Biochemist: The target is the ComR tetratricopeptide domain-containing protein from Streptococcus, possibly one domain of it: MLKPINHQIIEESTNYQHKLVVYVFEAKYYLEVENDKEKVEELYEKAIAFAKMLNDDILVKYLKMEKENDLARF

The starting nanobody is: QVQLQESGGGLVQAGGSLRLSCAASGSISKNHDVGWYRQAPGKQRELVAVITDTHDTYADSVKGRFTISRDNAKNTVYLQMDSLRPEDTAVYYCNAEGKGPGYEDYWGQGTQVTVSS

This is the structural model for those sequences.
Amino acid sequence: MLKPINHQIIEESTNYQHKLVVYVFEAKYYLEVENDKEKVEELYEKAIAFAKMLNDDILVKYLKMEKENDLARF
Amino acid sequence: QVQLQESGGGLVQAGGSLRLSCAASGSISKNHDVGWYRQAPGKQRELVAVITDTHDTYADSVKGRFTISRDNAKNTVYLQMDSLRPEDTAVYYCNAEGKGPGYEDYWGQGTQVTVSS
Repeated sequence: MLKPINHQIIEESTNYQHKLVVYVFEAKYYLEVENDKEKVEELYEKAIAFAKMLNDDILVKYLKMEKENDLARF
Repeated sequence: QVQLQESGGGLVQAGGSLRLSCAASGSISKNHDVGWYRQAPGKQRELVAVITDTHDTYADSVKGRFTISRDNAKNTVYLQMDSLRPEDTAVYYCNAEGKGPGYEDYWGQGTQVTVSS
């Protein structure tokens, strides 16, 4: 599992899609490597917020399903 | 059932501040996330800020100027809006979004914010 991308780079981006992808990747890292349920939930919720800012309802539903599935593994 | 009531909108000059409140009647505890959306005439409604149990997130257009916060004792969520610009002019809605399939979303009726130059 690759280490998460630097959050400072994320904060400098205005591309909601880029931020969304990075947050999902980071959530998977905390799921598989750190076993940190709170971080997994937090990072998915950030990704979902950016999907909403893109007005992508299909992606919002997909991410909510992924969040529920991953959180259930704890 | 939850009903949401926004307040605190009004007319303000550019550079000014307003604080919006979203008071909930009923329980929106850990089963809902609360967000503020806005809709300017002729535009799609857009998410401005959202607060959850673990974090808050902002649209880039308002980051550093707006702050979302929550007072659980009053069952109220706030949006502090500083350094307001004419482009912030919109109707602002609060939303309580259910975290899972068993929880319904709720919307307020909106409060008008108008920023004059």

Structural biologist: Every structure and binding effect we discuss is computed, not measured.

Biochemist: Numbering each chain sequentially, the first step makes the binder swaps D33R, T52Y, T57N and E97L. What happens?

Structural biologist: Asp33 starts near target Glu45, to which Thr52 hydrogen-bonds. Thr57 rests on target Ala49, and Glu97 forms salt bridges with target Lys52 and Lys64. The result is a predicted loss, with no reliable binding pose. Removing the bridges may contribute, but no swap is isolated.

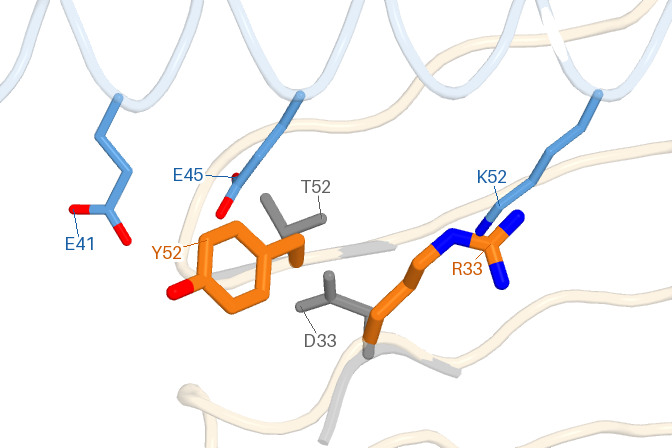
Binder swaps T52Y and D33R, old side chains gray and new orange, with target Glu41, Glu45 and Lys52 in blue. Dashes in these pictures mark polar contacts in a single prediction; the text follows the consensus of the predictions, so the two can differ.

Biochemist: Back on the starting design, what about T54R and H55G in CDR2?

Structural biologist: Thr54 contacts target Glu42 and hydrogen-bonds to Glu45, while His55 lies against target Glu45 and Lys46. Replacing them brings a predicted loss. The binder's placement becomes uncertain, perhaps because glycine removes packing and loosens the loop.

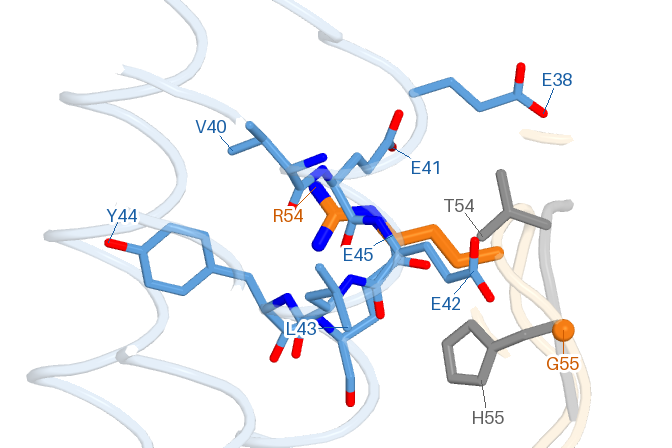
T54R and H55G near target Glu38, Glu42 and Glu45.

Biochemist: And T52V with T57V?

Structural biologist: These threonines meet target Glu45 and Ala49, respectively. A loss is predicted, and no dependable pose emerges. Valine resembles threonine in shape but lacks its hydroxyl, so the hydrogen bond to Glu45 may matter in this particular baseline.

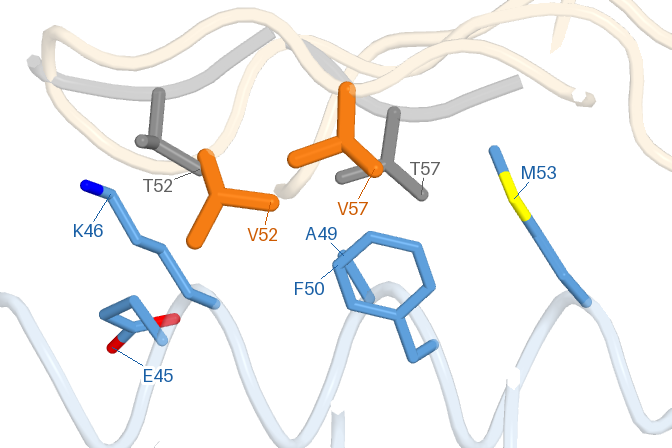
T57V and T52V with target Glu45, Ala49 and Met53.

Biochemist: What does D33N do alone?

Structural biologist: Asp33, in CDR1, holds a negative charge close to target Glu45. The swap gives a predicted gain and becomes the baseline. Asn33 only grazes Glu45, so the likely benefit is relief of repulsion, with little change in side-chain size.

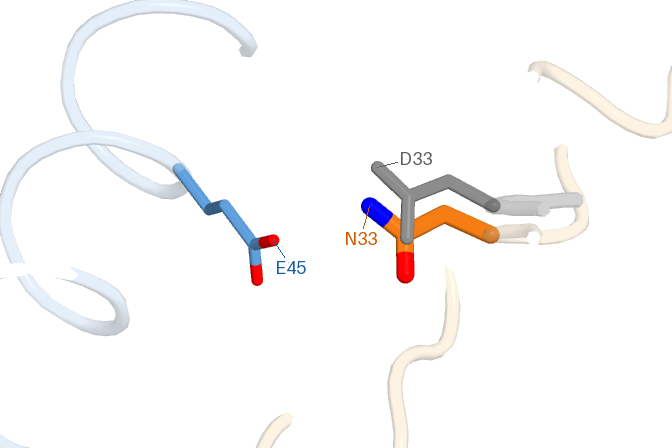
D33N beside target Glu45.

Biochemist: With Asn33 in place, how does E97W fare?

Structural biologist: Glu97, in CDR3, pairs with target Lys52 and Lys64. The predicted loss is large, and the binder cannot be placed with confidence. Tryptophan is bulky and uncharged, probably a poor substitute for an acid between two lysines.

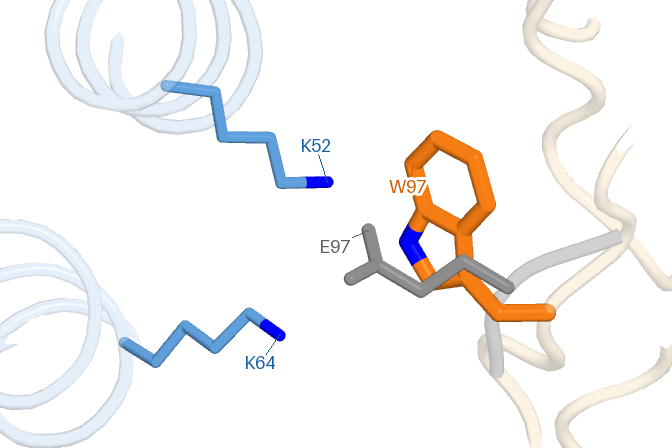
E97W with target Lys52 and Lys64.

Biochemist: The next step combines T54K and Y58L.

Structural biologist: In the baseline, Thr54 just brushes target Glu42, and Tyr58 target Met53. This is a predicted gain, and both swaps carry forward. Lys54 forms a salt bridge with target Glu38, binder Lys99 gains one with target Glu45, and Leu58 stays marginal. Matching this acidic patch plausibly helps, though the swaps aren't separated.

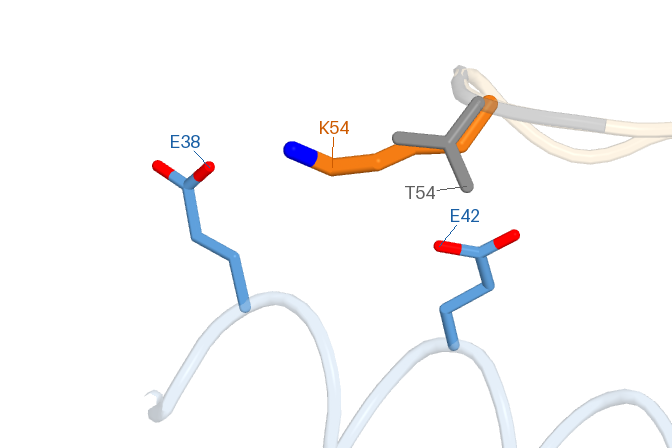
T54K with target Glu38 and Glu42.

Biochemist: What about T52V, L58Y, E97D and K99Q together?

Structural biologist: Thr52 and Leu58 lightly touch target Glu45 and Met53, respectively. Glu97 bridges to target Lys52 and Lys64, and Lys99 to target Glu45. The combination produces a large predicted loss, without a trustworthy pose. Altering both charged CDR3 contacts at once may be too much here.

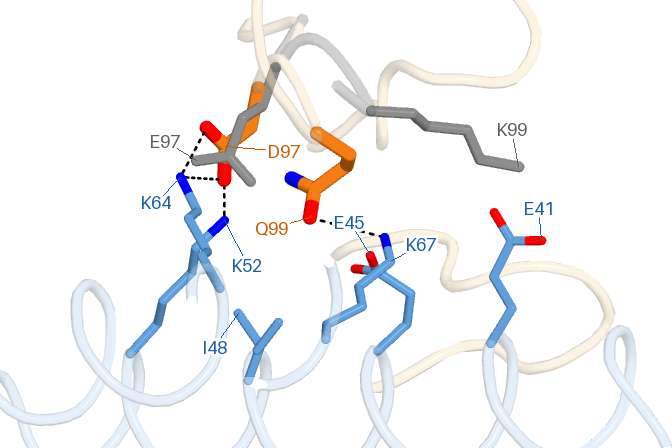
K99Q and E97D near target Glu45, Lys52, Lys64 and Lys67.

Biochemist: And D53G with G98L?

Structural biologist: Asp53 is another binder acid near target Glu45, while Gly98 has no consistent contact. A predicted gain makes this the baseline. Neither new residue holds a steady contact, but binder Tyr103 now packs against target Lys64. Binder Lys99 trades its bridge to Glu45 for packing, and binder Glu97 comes near that same acid. Removing Asp53's charge may help, but these mixed changes don't fully explain the result.

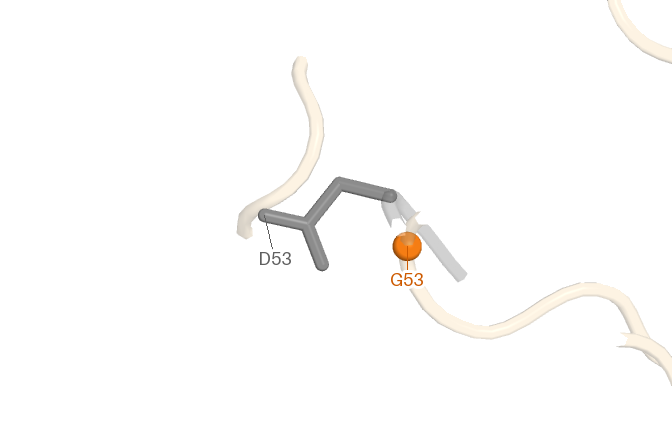
D53G, with no target residue close enough to draw.

Biochemist: Next come T52R, K99Y, G100Q and Y103W.

Structural biologist: Thr52 and Lys99 lean on target Glu45, and Gly100 skims target Lys67 and Glu68. Tyr103 hydrogen-bonds to target Glu45 and Lys67 while resting on Lys64. The prediction is a large loss, with the pose unresolved. Bulkier side chains may crowd the site, and tryptophan lacks tyrosine's hydroxyl.

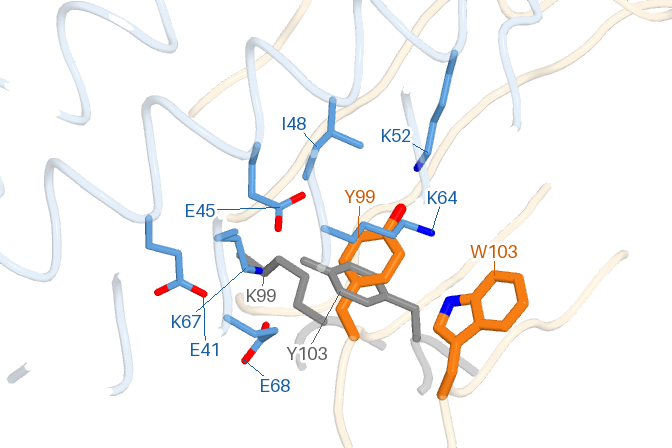
Y103W and K99Y with target Glu45, Lys64, Lys67 and Glu68.

Biochemist: What happens with just D105N?

Structural biologist: Asp105, in CDR3, makes no lasting target contact. Its replacement causes a large predicted loss and leaves no convincing pose. The contacts don't explain this, though the aspartate might support the loop's shape.

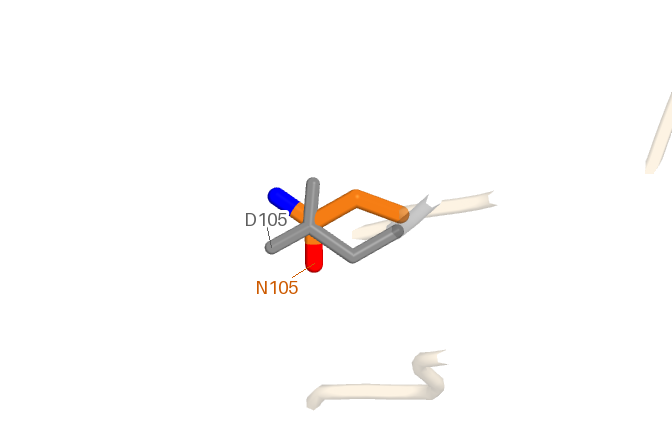
D105N, with no target residue within drawing distance.

Biochemist: How about H55A, T57V, L58Y and K99Q?

Structural biologist: His55 hydrogen-bonds to target Glu42 and contacts Lys46. Thr57 covers target Ala49, Phe50 and Met53, Leu58 grazes that methionine, and Lys99 lies against target Glu45. Together the swaps yield a predicted gain, and all enter the baseline.

Val57 covers the same patch plus target Lys46, while Ala55 and Tyr58 make only light contact. Gln99 stays against target Glu45 and hydrogen-bonds to Lys67, and binder Lys54 gains packing with target Glu38 and Glu42. Valine probably suits the largely nonpolar patch, and neutral glutamine a spot between opposite charges, but the credit can't be divided.

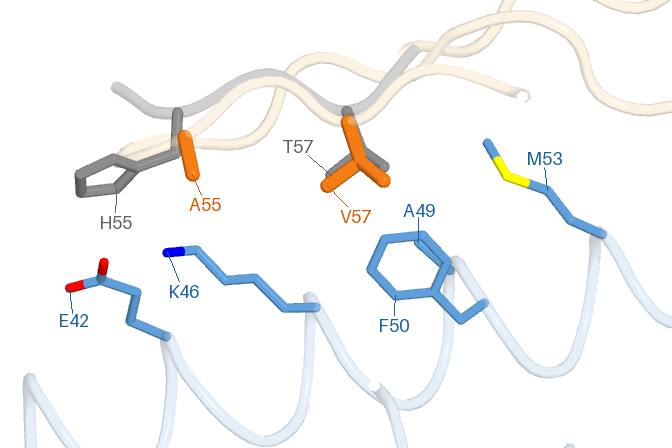
T57V and H55A with target Glu42, Lys46, Ala49, Phe50 and Met53.

Biochemist: On that baseline, what do T52V and E97D do?

Structural biologist: Thr52 now hardly reaches target Glu45, and Glu97 still bridges target Lys52 and Lys64. Predicted binding is essentially unchanged, so the baseline stays. The pose shifts, with Val52 against target Glu45, Ile48, Ala49 and Lys52, and Asp97 keeping both bridges. Binder Lys54 exchanges its packing for a bridge to target Glu42, and binder Ala59 leaves target Met53. The changes may simply cancel.

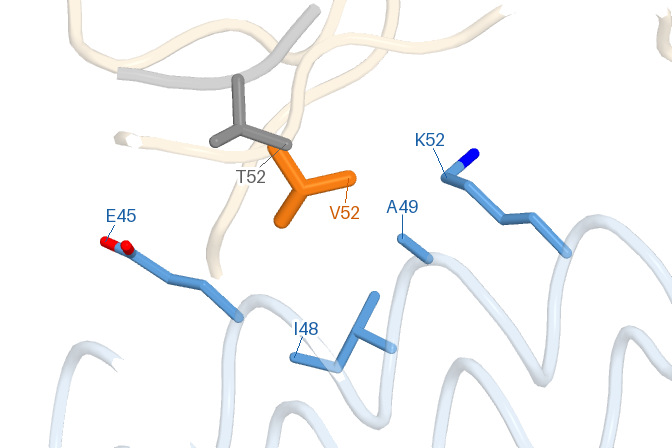
T52V with target Glu45, Ile48, Ala49 and Lys52.

Biochemist: And if E97D comes with G100T instead?

Structural biologist: Glu97 holds those same lysines, and Gly100 brushes target Glu68. This pairing ends in a predicted loss. Asp97 retains the bridges, but Thr100 finds no steady partner, and binder Tyr103 loses its packing against target Lys64 and its hydrogen bond to Glu68. A branched residue in place of glycine may reshape CDR3.

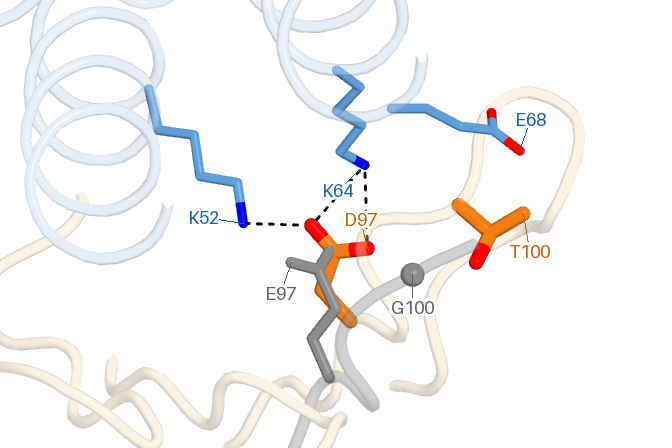
E97D and G100T with target Lys52, Lys64 and Glu68.

Biochemist: What about G100A and Y103F?

Structural biologist: Gly100 sits at the edge of target Glu68. Tyr103 lies against target Lys64 and Glu68 and hydrogen-bonds to Lys67 and Glu68. A large loss is predicted. Phe103 keeps only the Lys64 contact, Ala100 has no stable one, and binder Gln99 loses its bond to Lys67. The missing hydroxyl is a likely cause, although alanine may also disturb the loop.

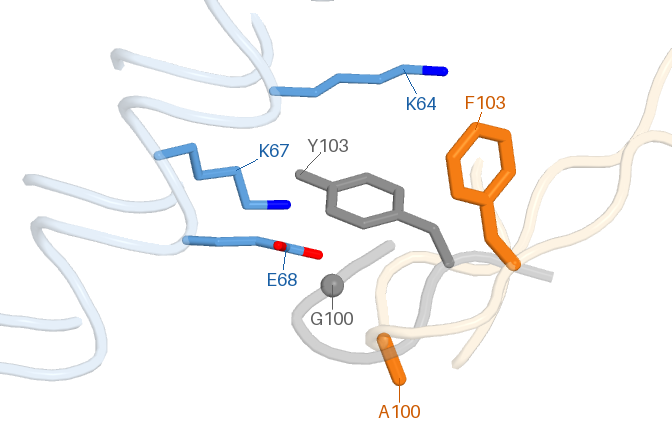
Y103F and G100A with target Lys64, Lys67 and Glu68.

Biochemist: Back in CDR2, how do T52I and A55G fare?

Structural biologist: Thr52 makes glancing contact with target Glu45, as Ala55 does with target Lys46. They come out as a predicted loss. Ile52 packs against both target residues, and binder Tyr103 gains a bond to Glu45, but Gly55 has no steady contact. Binder Lys54 loses its packing, and binder Val57 leaves target Ala49, suggesting a less well seated loop.

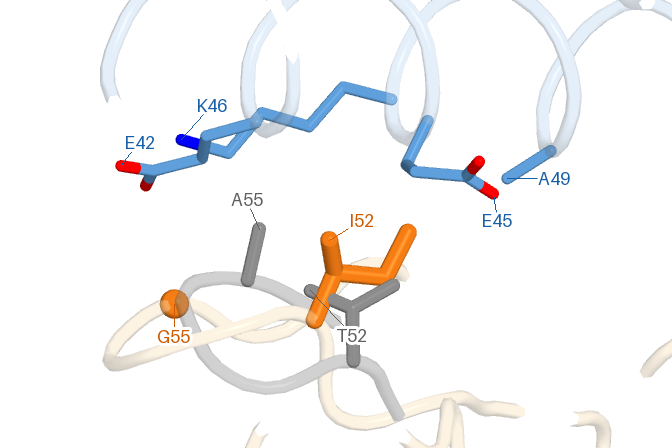
T52I and A55G with target Glu42, Glu45, Lys46 and Ala49.

Biochemist: And E97P with Y103F?

Structural biologist: Glu97 engages target Lys52 and Lys64, and Tyr103 engages target Lys64, Lys67 and Glu68. Here the predicted loss is large, with no credible pose. Removing both the charge and the hydroxyl probably strips CDR3 of its main polar anchors, and proline also constrains the backbone.

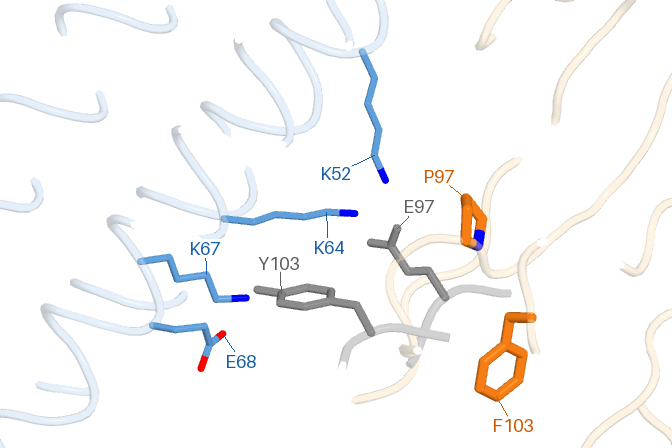
Y103F and E97P with target Lys52, Lys64, Lys67 and Glu68.

Biochemist: What does A55G do by itself?

Structural biologist: Ala55 only skims target Lys46. Even so, the swap brings a large predicted loss and an uncertain placement. So slight a contact hardly explains that, but glycine may make CDR2 too flexible.

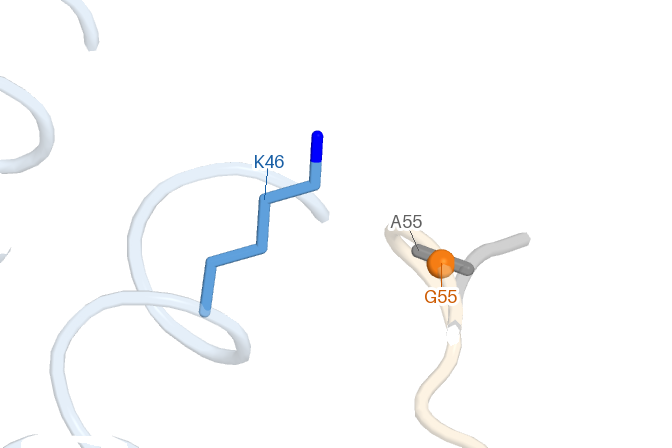
A55G beside target Lys46.

Biochemist: Which design is best overall?

Structural biologist: The one carrying D33N, D53G, T54K, H55A, T57V, G98L and K99Q, with Tyr58 restored. It shows a large predicted gain over the start and a confidently modelled interface: QVQLQESGGGLVQAGGSLRLSCAASGSISKNHNVGWYRQAPGKQRELVAVITGKADVYADSVKGRFTISRDNAKNTVYLQMDSLRPEDTAVYYCNAELQGPGYEDYWGQGTQVTVSS

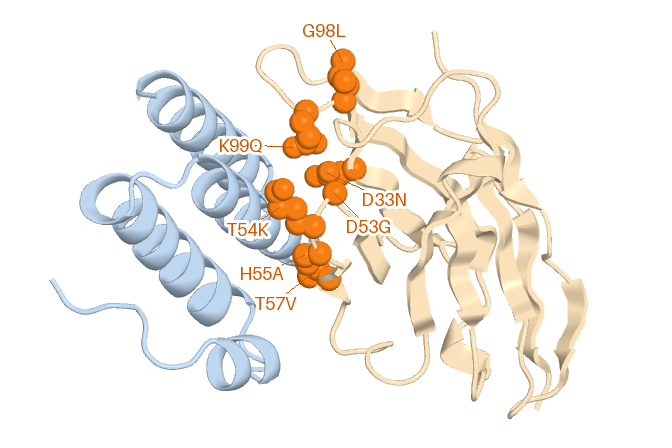
The whole final complex, target pale blue and binder pale orange, with side chains that differ from the start as orange spheres.

Biochemist: So what does this target want from a binder?

Structural biologist: In CDR3, the predictions favor an acid at 97 for target Lys52 and Lys64, and tyrosine at 103, its ring against target Lys64 and its hydroxyl available to Lys67 and Glu68. Glutamine at 99 fits between target Glu45 and Lys67.

In CDR2, they favor lysine at 54 beside target Glu38 and Glu42, and a compact nonpolar valine at 57 on target Ala49, Phe50 and Met53, though these, like Gln99, arrive alongside other swaps. Binder Leu47 and Ala59 add packing against Met53, and binder Asp60 makes a backbone hydrogen bond with target Tyr16.

They disfavor an acid at binder position 33, and perhaps 53, near target Glu45. They also argue against glycine at 55, losing the charge at 97 or 105, and combinations that replace Gly100 or Tyr103.